# Binder Design Against a DUF4399 Domain-Containing Protein

The target was a DUF4399 domain-containing protein from Burkholderiales; the sequence shown may be one domain of it.

Target sequence: MKMKSLILGALLAFTTHFAFAQSVDFVEPKEGATVSSPFKVIFAVKGMTVAPAGDMAQNTGHHHLLINAASIPEGNVIPFDETHIHFGKGQTETEVALPPGKYKLTLQFANGAHQSYGSKLSKSIEITVK

Starting binder, a 65-residue minibinder: MTEEEAREKFTEEQFEGLKKMKEFYGEDFFEILLSGPTEEEIRKKYKRAFPKEDLEEIVEFVKLL

Folding the sequences together gives this model.
């Protein structure tokens, strides 16, 4: 085995590691939580900068909270309706009021034009509201 | 509606507000605002689409049109 082959392998592993650095997640609530209404929702993104809507800088965006709705395919504009909550000022937390029941909550990160970053910057959890 | 058409239809204050709304909320929602919705229509359709403070800002802007 030649020295050059080991160096190339290490570089490939290094570049692959950086490809997994971006994520979005719920800080609160957690997967499977039972909550009372109203409840706090806290979001965080890694590998991206939170910026207000209208800011098209590379690797920036803002959060959207989807209620019983699927993540938005990459490049598609997030709808403006009752199941897609837009946090266009760069908010990272909110209070949500929902009737008792089971809900799928989805975080979707999108750029300043509200174009989704797709599933790589999306996270879904199931919760129960008592 | 074109920018020139908007300048002719709206006051300077209204027009500047429309430009900010387009920049902030994008083309699709801007077109909704241009359709002339009432405060009641905005609240009924979009009350959950925005945080409460953001919704109130939109409603206050709609009142100026």
């Amino acid at each position: 085995m030649k020295m050059k082959s080991l160096i190339l392998g290490a570089l490939l592993a290094f570049t692959t590691h950086f490809a997994f650095a971006q994520s979005v997640d719920f800080v609160e609530p957690k997967e499977g939580a039972t909550v009372s209404s109203p409840f706090k929702v806290i979001f965080a993104v890694k590998g991206m900068t939170v910026a207000p809507a209208g800011d098209m800088a590379q690797n920036t965006g803002h959060h959207h909270l989807l209620i019983n709705a699927a993540s938005i395919p990459e490049g598609n504009v997030i709808p403006f309706d009752e199941t897609h909550i837009h946090f266009g000022k760069g908010q990272t937390e909110t209070e949500v009021a929902l009737p008792p029941g089971k809900y799928k909550l989805t975080l979707q990160f999108a750029n300043g034009a509200h174009q989704s970053y797709g599933s790589k910057l999306s996270k879904s959890i199931e919760i129960t509201v008592k | 509606m074109t920018e020139e058409e908007a300048r002719e239809k709206f006051t300077e204050e209204q027009f500047e507000g429309l430009k900010k709304m387009k920049e902030f909320y994008g083309e699709d929602f801007f077109e909704i605002l241009l359709s002339g919705p009432t405060e009641e229509e905005i609240r009924k359709k979009y009350k959950r689409a925005f945080p409460k403070e953001d919704l109130e800002e939109i409603v206050e802007f709609v009142k100026l049109l």

The structures and binding outcomes described here were all estimated by computation from predicted interfaces, and none has been measured.

## 1. F24I and Y25R

The first design put two mutations on helix 2 of the starting binder, F24I and Y25R. It was predicted to bind worse, so the starting binder remained the best design so far. Phe24 had packed on the target's Ala53, Gly88 and Lys89, while its backbone hydrogen-bonded to the target's His114. Tyr25 had packed on the target's Phe80. The model placed neither replacement with confidence. Arginine probably suited Phe80 poorly, since it put a charge where an aromatic ring had packed.

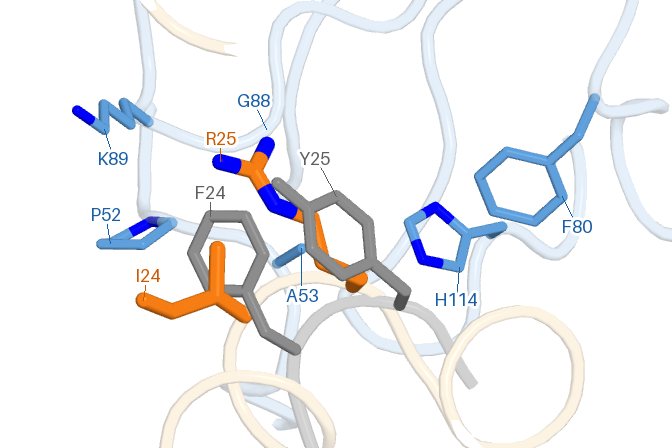
F24I and Y25R near the target's Pro52, Ala53, Phe80, Gly88, Lys89 and His114, with the old side chains gray, the new ones orange and the target's residues blue. These views use one predicted model apiece and draw its polar contacts as dashes; the description keeps to bonds found in a majority of the models.

## 2. R48K and D54M

The next design changed helix 4 with R48K and helix 5 with D54M. Predicted binding was greatly reduced, and the starting binder was kept. Arg48 had packed on the target's Glu82 and Ile85, and its side chain had hydrogen-bonded to the backbone of Glu82. Asp54 had formed a salt bridge with the target's Lys89 and a hydrogen bond to Gln91. Neither new residue had a reliable modelled position. A likely cost was the charge at position 54, because methionine cannot form a salt bridge with Lys89.

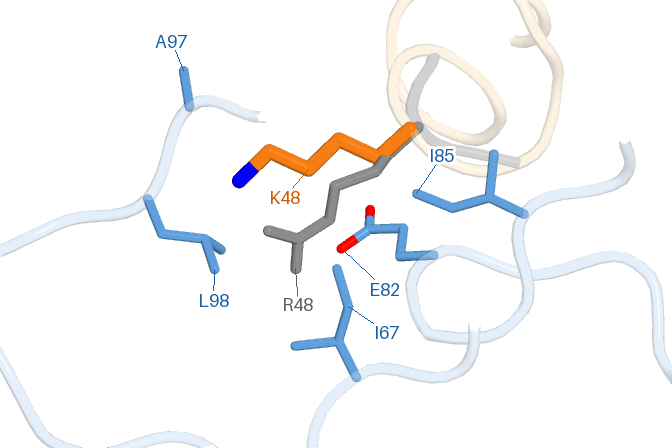
R48K, laid onto the earlier design's pose, near the target's Ile67, Glu82, Ile85, Ala97 and Leu98.

## 3. A49L and E57Y

This design combined A49L on helix 4 with E57Y on helix 5. By the score it was far inferior to the best design so far, which stayed unchanged. Ala49 had packed on the target's Asp81 and shared a backbone-to-backbone hydrogen bond with His86. Glu57 had formed a salt bridge with the target's Lys89. The model gave no dependable placement for either replacement. Tyrosine has no negative charge to pair with Lys89, which may have contributed.

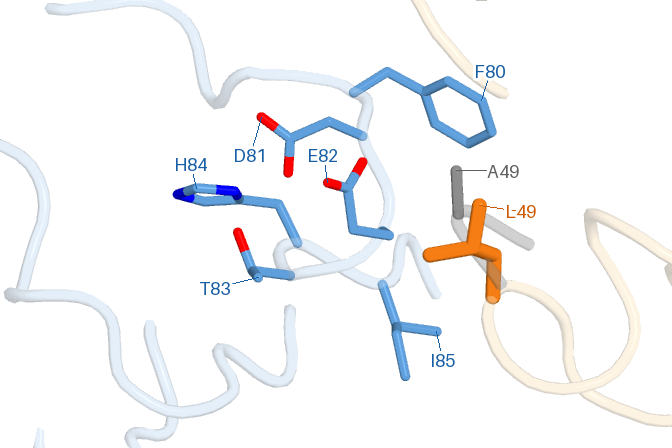
A49L near the target's Phe80, Asp81, Glu82, Thr83, His84 and Ile85.

## 4. F50L and P51K

Two neighboring loop residues of the binder were altered here, through F50L and P51K. Computed binding went down sharply, and the starting binder still led. Phe50 had packed on the target's Phe80 and His86, and Pro51 on the target's Phe87. The new side chains could not be placed with confidence. Lysine probably fitted badly at position 51, as it brought a charge to a spot that had faced a greasy aromatic residue.

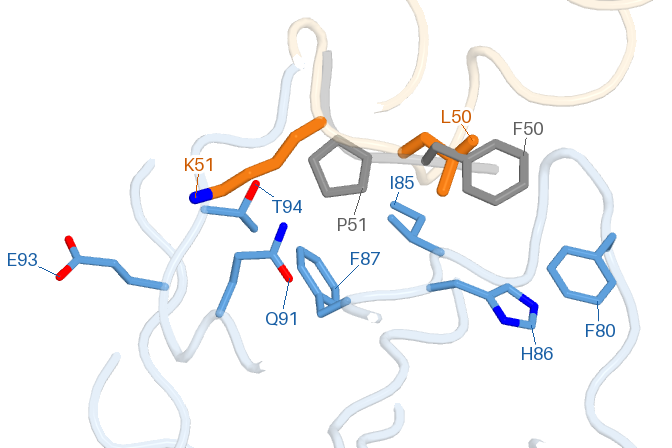
F50L and P51K, laid onto the earlier design's pose, near the target's Phe80, Ile85, His86, Phe87, Gln91, Glu93 and Thr94.

## 5. F50L and E57Q

F50L was tried again, this time with E57Q on helix 5. The design was predicted to bind worse than the starting binder, which was retained. Leu50 kept its packing on the target's Phe80 but lost His86, and Gln57 replaced the salt bridge to Lys89 with a hydrogen bond. Elsewhere, Ala49 gained packing on Phe80, while Phe24 lost Gly88 and Arg48 lost Ile85. Glutamine is neutral, so it probably held Lys89 less strongly than glutamate had. The drop was smaller than with F50L and P51K, which suggests that P51K was the costlier partner.

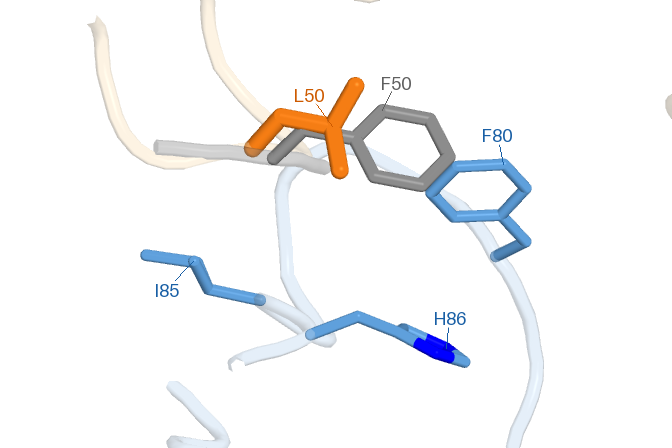
F50L near the target's Phe80, Ile85 and His86.

## 6. F24E and P51K

Here F24E on helix 2 was joined to P51K in the loop. Predicted binding fell by a large margin, leaving the starting binder in place. Phe24 had covered the target's Ala53, Gly88 and Lys89, and Pro51 had packed on Phe87. Neither substitute had a trustworthy position in the model. Glutamate could in principle attract the positively charged Lys89, but that apparently did not make up for the lost aromatic packing and the change beside it.

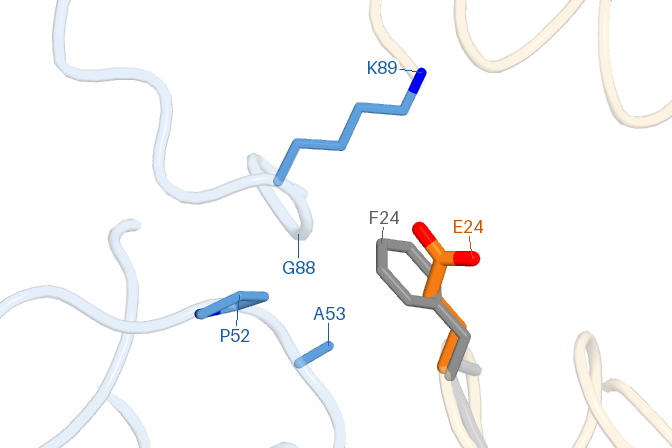
F24E, laid onto the earlier design's pose, near the target's Pro52, Ala53, Gly88 and Lys89.

## 7. Y25F and P51I

This design paired Y25F on helix 2 with P51I in the loop. It was inferior by the score, and the starting binder remained the best design so far. Tyr25 had packed on the target's Phe80, and Pro51 on the target's Phe87. Both replacements are greasy, and phenylalanine even keeps the aromatic ring, yet the model was unsure where either would sit. The contacts do not explain the result, nor do they show which mutation was responsible.

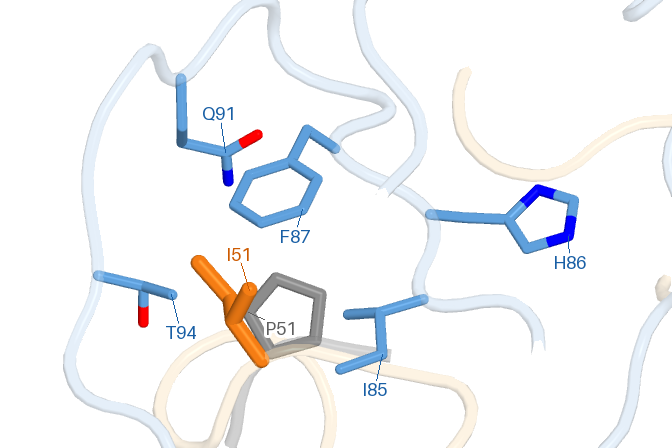
P51I near the target's Ile85, His86, Phe87, Gln91 and Thr94.

## 8. K44L and P51G

K44L on helix 4 was combined with P51G in the loop. The pair was predicted to impair binding severely, so it was not carried forward. Lys44 had made no steady contact with the target, whereas Pro51 had packed on the target's Phe87. The model settled on no clear position for either new residue. Glycine has no side chain with which to replace proline's packing, a plausible part of the loss, though K44L may have contributed too.

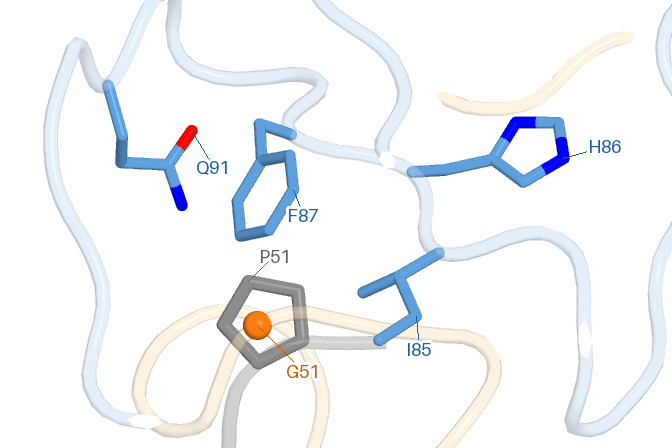
P51G near the target's Ile85, His86, Phe87 and Gln91.

## 9. F29Y and R48Q

The mutations were F29Y on helix 3 and R48Q on helix 4. Computed binding was much worse, and the starting binder was kept once more. Phe29 had packed on the target's Phe80. Arg48 had packed on Glu82 and Ile85 and hydrogen-bonded through its side chain to the backbone of Glu82. Both replacements were modelled without confidence. Tyrosine adds a polar hydroxyl to the ring, which may have suited the contact with Phe80 less well, but the two mutations cannot be separated.

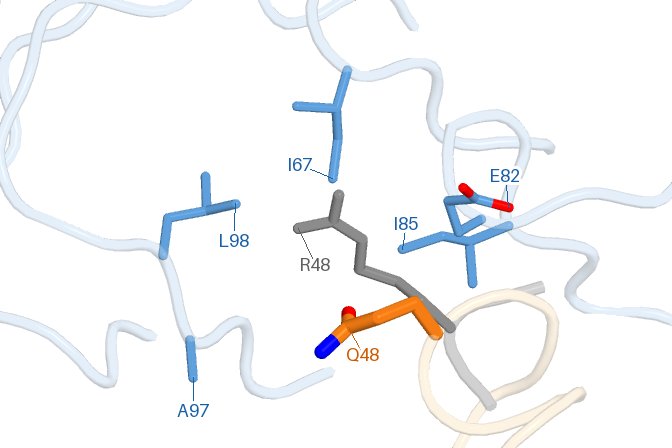
R48Q near the target's Ile67, Glu82, Ile85, Ala97 and Leu98.

## 10. A49N and E57Y

E57Y returned, now beside A49N on helix 4. The design was predicted to bind worse, and the starting binder still stood. Ala49's contacts with the target's Asp81 and His86, and Glu57's salt bridge with Lys89, had no confident replacement in the model. The same E57Y had accompanied A49L, where the loss was larger. That comparison suggests that polar asparagine was tolerated better at position 49 than greasy leucine, although neither pair helped.

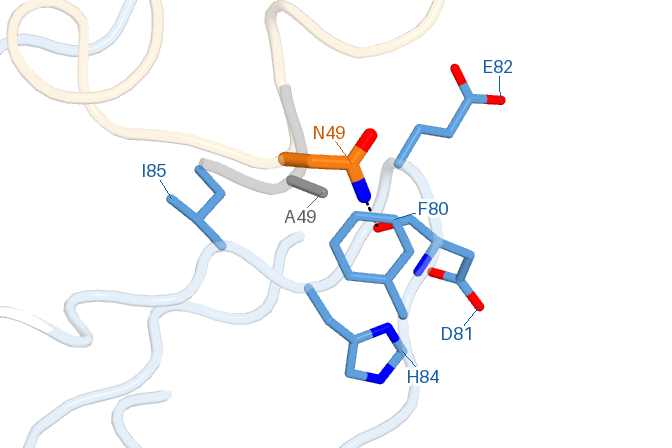
A49N near the target's Phe80, Asp81, Glu82, His84 and Ile85.

## 11. E23D and E57D

Two glutamates were shortened to aspartates, by E23D on helix 2 and E57D on helix 5. Predicted binding was essentially unchanged, and the starting binder was retained. Residue 23 had only grazed the target's Gly54, and as aspartate it made similarly slight contact with Ala53, Gly54 and Gly112. Asp57 kept the salt bridge with Lys89. Preserving that negative charge probably helps to explain why so little changed.

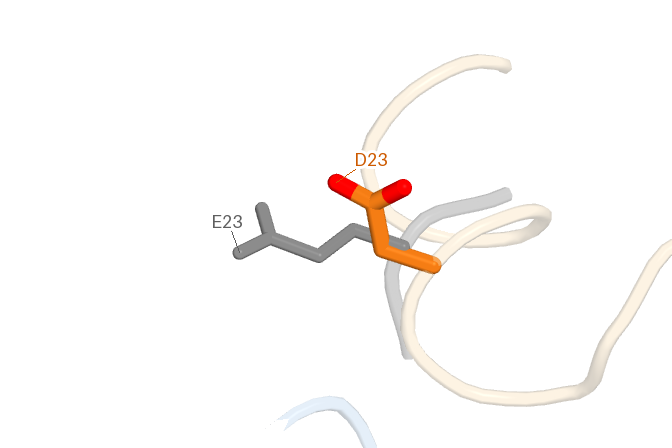
E23D, with no target residue close enough to be drawn.

## 12. E23R and A49S

This design joined E23R on helix 2 to A49S on helix 4. It was predicted to bind better than the starting binder and became the best design so far. Arg23 packed on the target's Ala53 and Gly54, and its backbone hydrogen-bonded to His114. Ser49 packed on Phe80, and its side chain hydrogen-bonded to the backbone of Asp81 and Glu82, an interaction that alanine's side chain cannot make and a likely benefit.

The surroundings shifted as well. Ile32 gained Phe80, Pro51 gained Ile85, and Lys52 gained a salt bridge with Glu95. In exchange, Phe24 lost Ala53, Arg48 lost Ile85 and Phe50 lost His86. The share owed to each mutation is unknown.

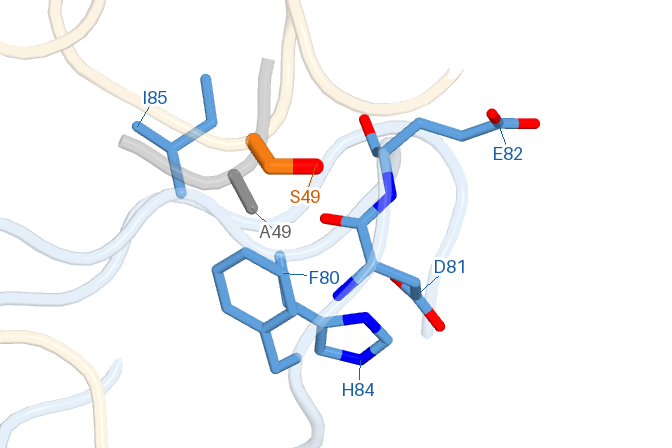
A49S near the target's Phe80, Asp81, Glu82, His84 and Ile85.

## 13. F50M and E57W

Starting from the binder with Arg23 and Ser49, this design added F50M in the loop and E57W on helix 5. Predicted binding was heavily reduced, so neither mutation was kept. Phe50 had packed on the target's Phe80, and Glu57 had held its salt bridge with Lys89. The model could not place the new side chains reliably. Tryptophan carries no negative charge to pair with Lys89, a probable part of the cost.

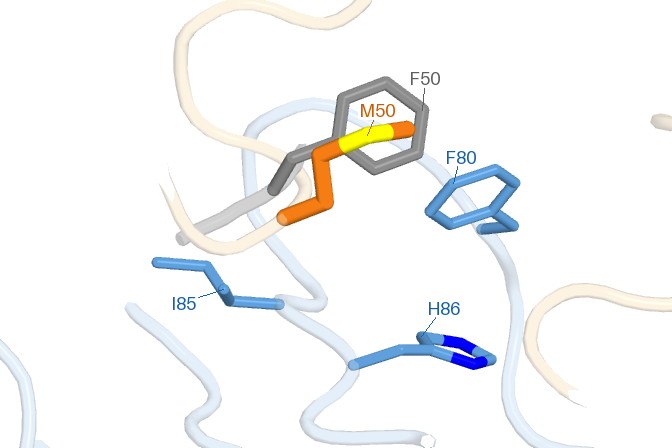
F50M near the target's Phe80, Ile85 and His86.

## 14. F24Y and K52R

The pair here was F24Y on helix 2 and K52R on helix 5. Predicted binding improved, and both mutations were carried forward. Tyr24 kept the packing on the target's Gly88 and Lys89. Arg52 kept the salt bridge with Glu95 and added packing on Glu95, Val96 and Ala97, perhaps because arginine is the larger side chain. Nearby, Glu53 gained a hydrogen bond to Thr94. Against these gains, Tyr46 lost its packing on Phe80, and Ser49 lost its hydrogen bond to the backbone of Asp81.

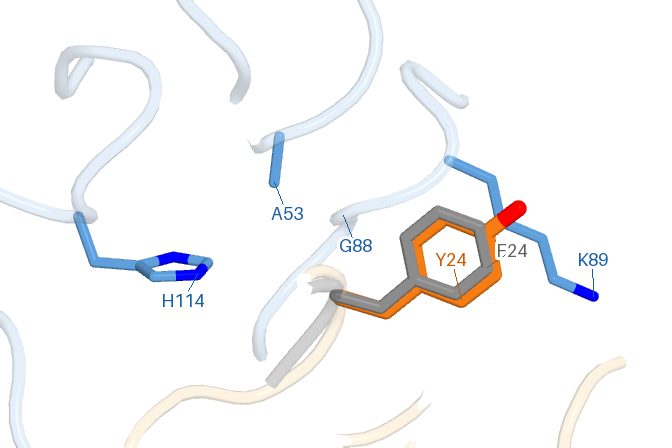
F24Y near the target's Ala53, Gly88, Lys89 and His114.

## 15. Y25R and S49G

Y25R was revisited on helix 2, together with S49G on helix 4. The result was far inferior by the score, and the best design so far did not change. Tyr25 had packed on the target's Phe80. Ser49 had packed on Phe80 and Asp81, with its side chain hydrogen-bonded to the backbone of Glu82. Neither new residue was placed confidently. Glycine has no side chain to make that hydrogen bond, which probably added to the loss.

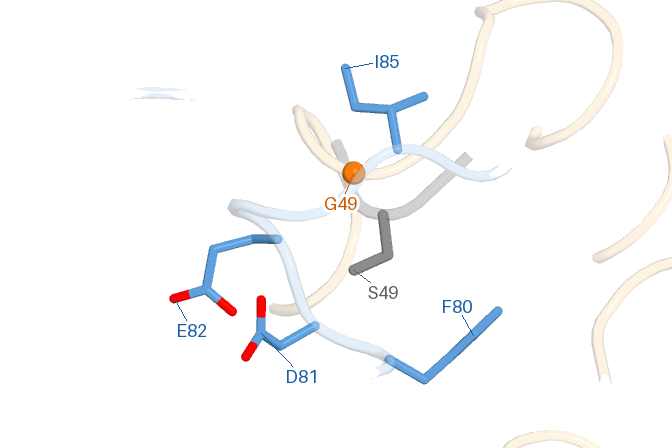
S49G near the target's Phe80, Asp81, Glu82 and Ile85.

## 16. D28E and R48H

This design combined D28E on helix 3 with R48H on helix 4. It was predicted to improve binding and became the new best design so far. Asp28 had only grazed the target's Phe80, whereas Glu28 packed on it and hydrogen-bonded through its side chain to its backbone. Glutamate's extra length may have made this possible. Arg48 had formed a salt bridge with Glu82, and His48 gave that up for slight contact with Glu82 and Ile85. Glu53 also gained a hydrogen bond to the backbone of Glu95. Whether R48H helped or was merely tolerated is unclear.

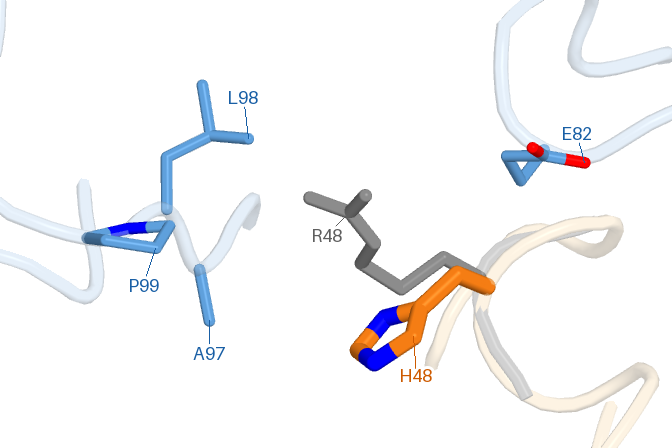
R48H near the target's Glu82, Ala97, Leu98 and Pro99.

## 17. H48Y and S49A

Two neighbors on helix 4 were changed, by H48Y and S49A. Computed binding went down, so His48 and Ser49 were kept. Tyr48 packed on the target's Glu82 and Ala97, more contact than histidine had made. Ala49 still packed on Phe80 and Glu82 but lacked serine's side-chain hydrogen bond, a likely cost. Tyr46 regained Phe80, while Arg52 lost Ala97 and Glu53 lost both its packing on Thr94 and its hydrogen bond to the backbone of Glu95.

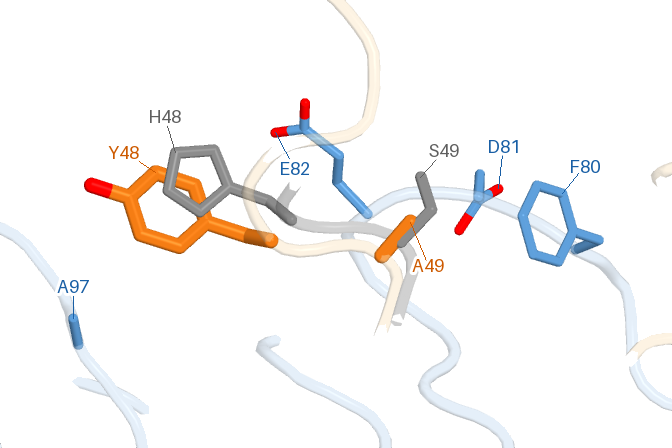
S49A and H48Y near the target's Phe80, Asp81, Glu82 and Ala97.

## 18. F10Y and H48Y

H48Y was tested again, with F10Y in a loop. The design was predicted to bind worse, and the best design so far was unchanged. Residue 10 had no steady contact with the target before or after. Tyr48 packed on the target's Glu82, Ala97 and Leu98. Tyr46 gained Phe80 and Ser49 gained a hydrogen bond to the backbone of Asp81, but Ser49 lost its packing on Asp81, Arg52 lost Ala97 and Glu53 lost Thr94. The contacts do not settle the cause, though H48Y was common to both recent losses.

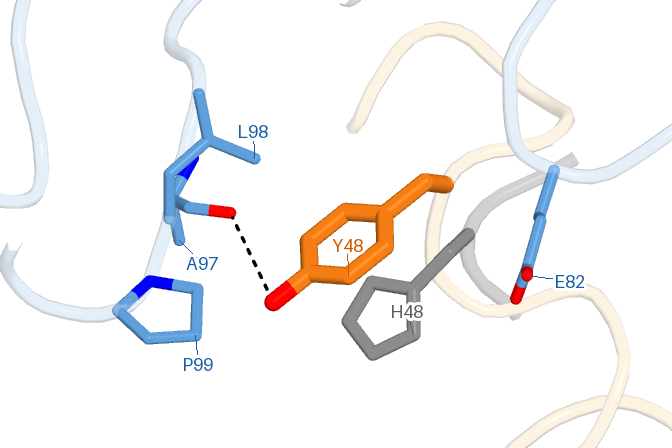
H48Y near the target's Glu82, Ala97, Leu98 and Pro99.

## The best design overall

The best design overall was the one that introduced D28E and R48H, on top of E23R, A49S, F24Y and K52R. It was predicted to bind far better than the starting binder.

Final binder sequence: MTEEEAREKFTEEQFEGLKKMKRYYGEEFFEILLSGPTEEEIRKKYKHSFPREDLEEIVEFVKLL

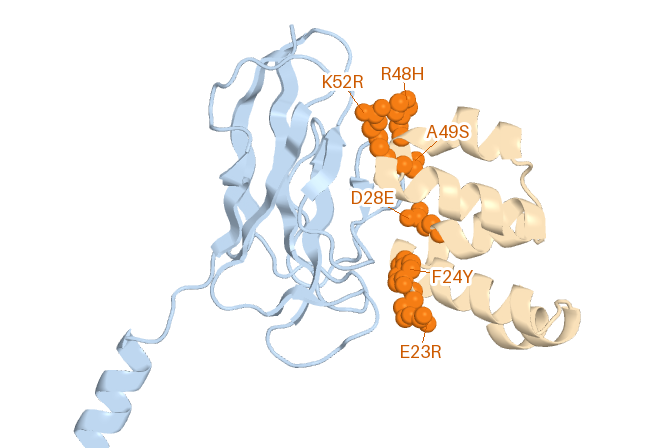
The whole final complex, with the target pale blue, the binder pale orange and the side chains that differ from the start shown as orange spheres.

## What this target wants from a binder

The target's Phe80 was the modelled hub, touched by binder residues 25, 28, 29, 32, 49 and 50. The predictions favor keeping Tyr25, Phe29 and Phe50: every design that changed one of them scored worse, though always with a second mutation. Position 24 also favored an aromatic residue, with tyrosine in the best design and isoleucine and glutamate in poorer ones. At position 28, glutamate appeared in an improved pair.

Position 49 favored serine, which is small and can hydrogen-bond to the target's backbone. Leucine, asparagine, glycine and a return to alanine all came in losing pairs. Proline is the safe choice at position 51, since lysine, isoleucine and glycine each accompanied a loss.

Charge matters at the edges. Acids at positions 54 and 57 suit the target's Lys89; aspartate could stand in for glutamate at 57, but neutral replacements there came with losses. Arginine at position 52 suits Glu95, and arginine at position 23 accompanied a gain beside Ala53 and Gly54.

Position 48 is less certain. Histidine was accepted in an improved pair, while lysine, glutamine and tyrosine appeared only in worse ones. Tyrosine's extra packing there is a useful caution: more contact did not mean better predicted binding.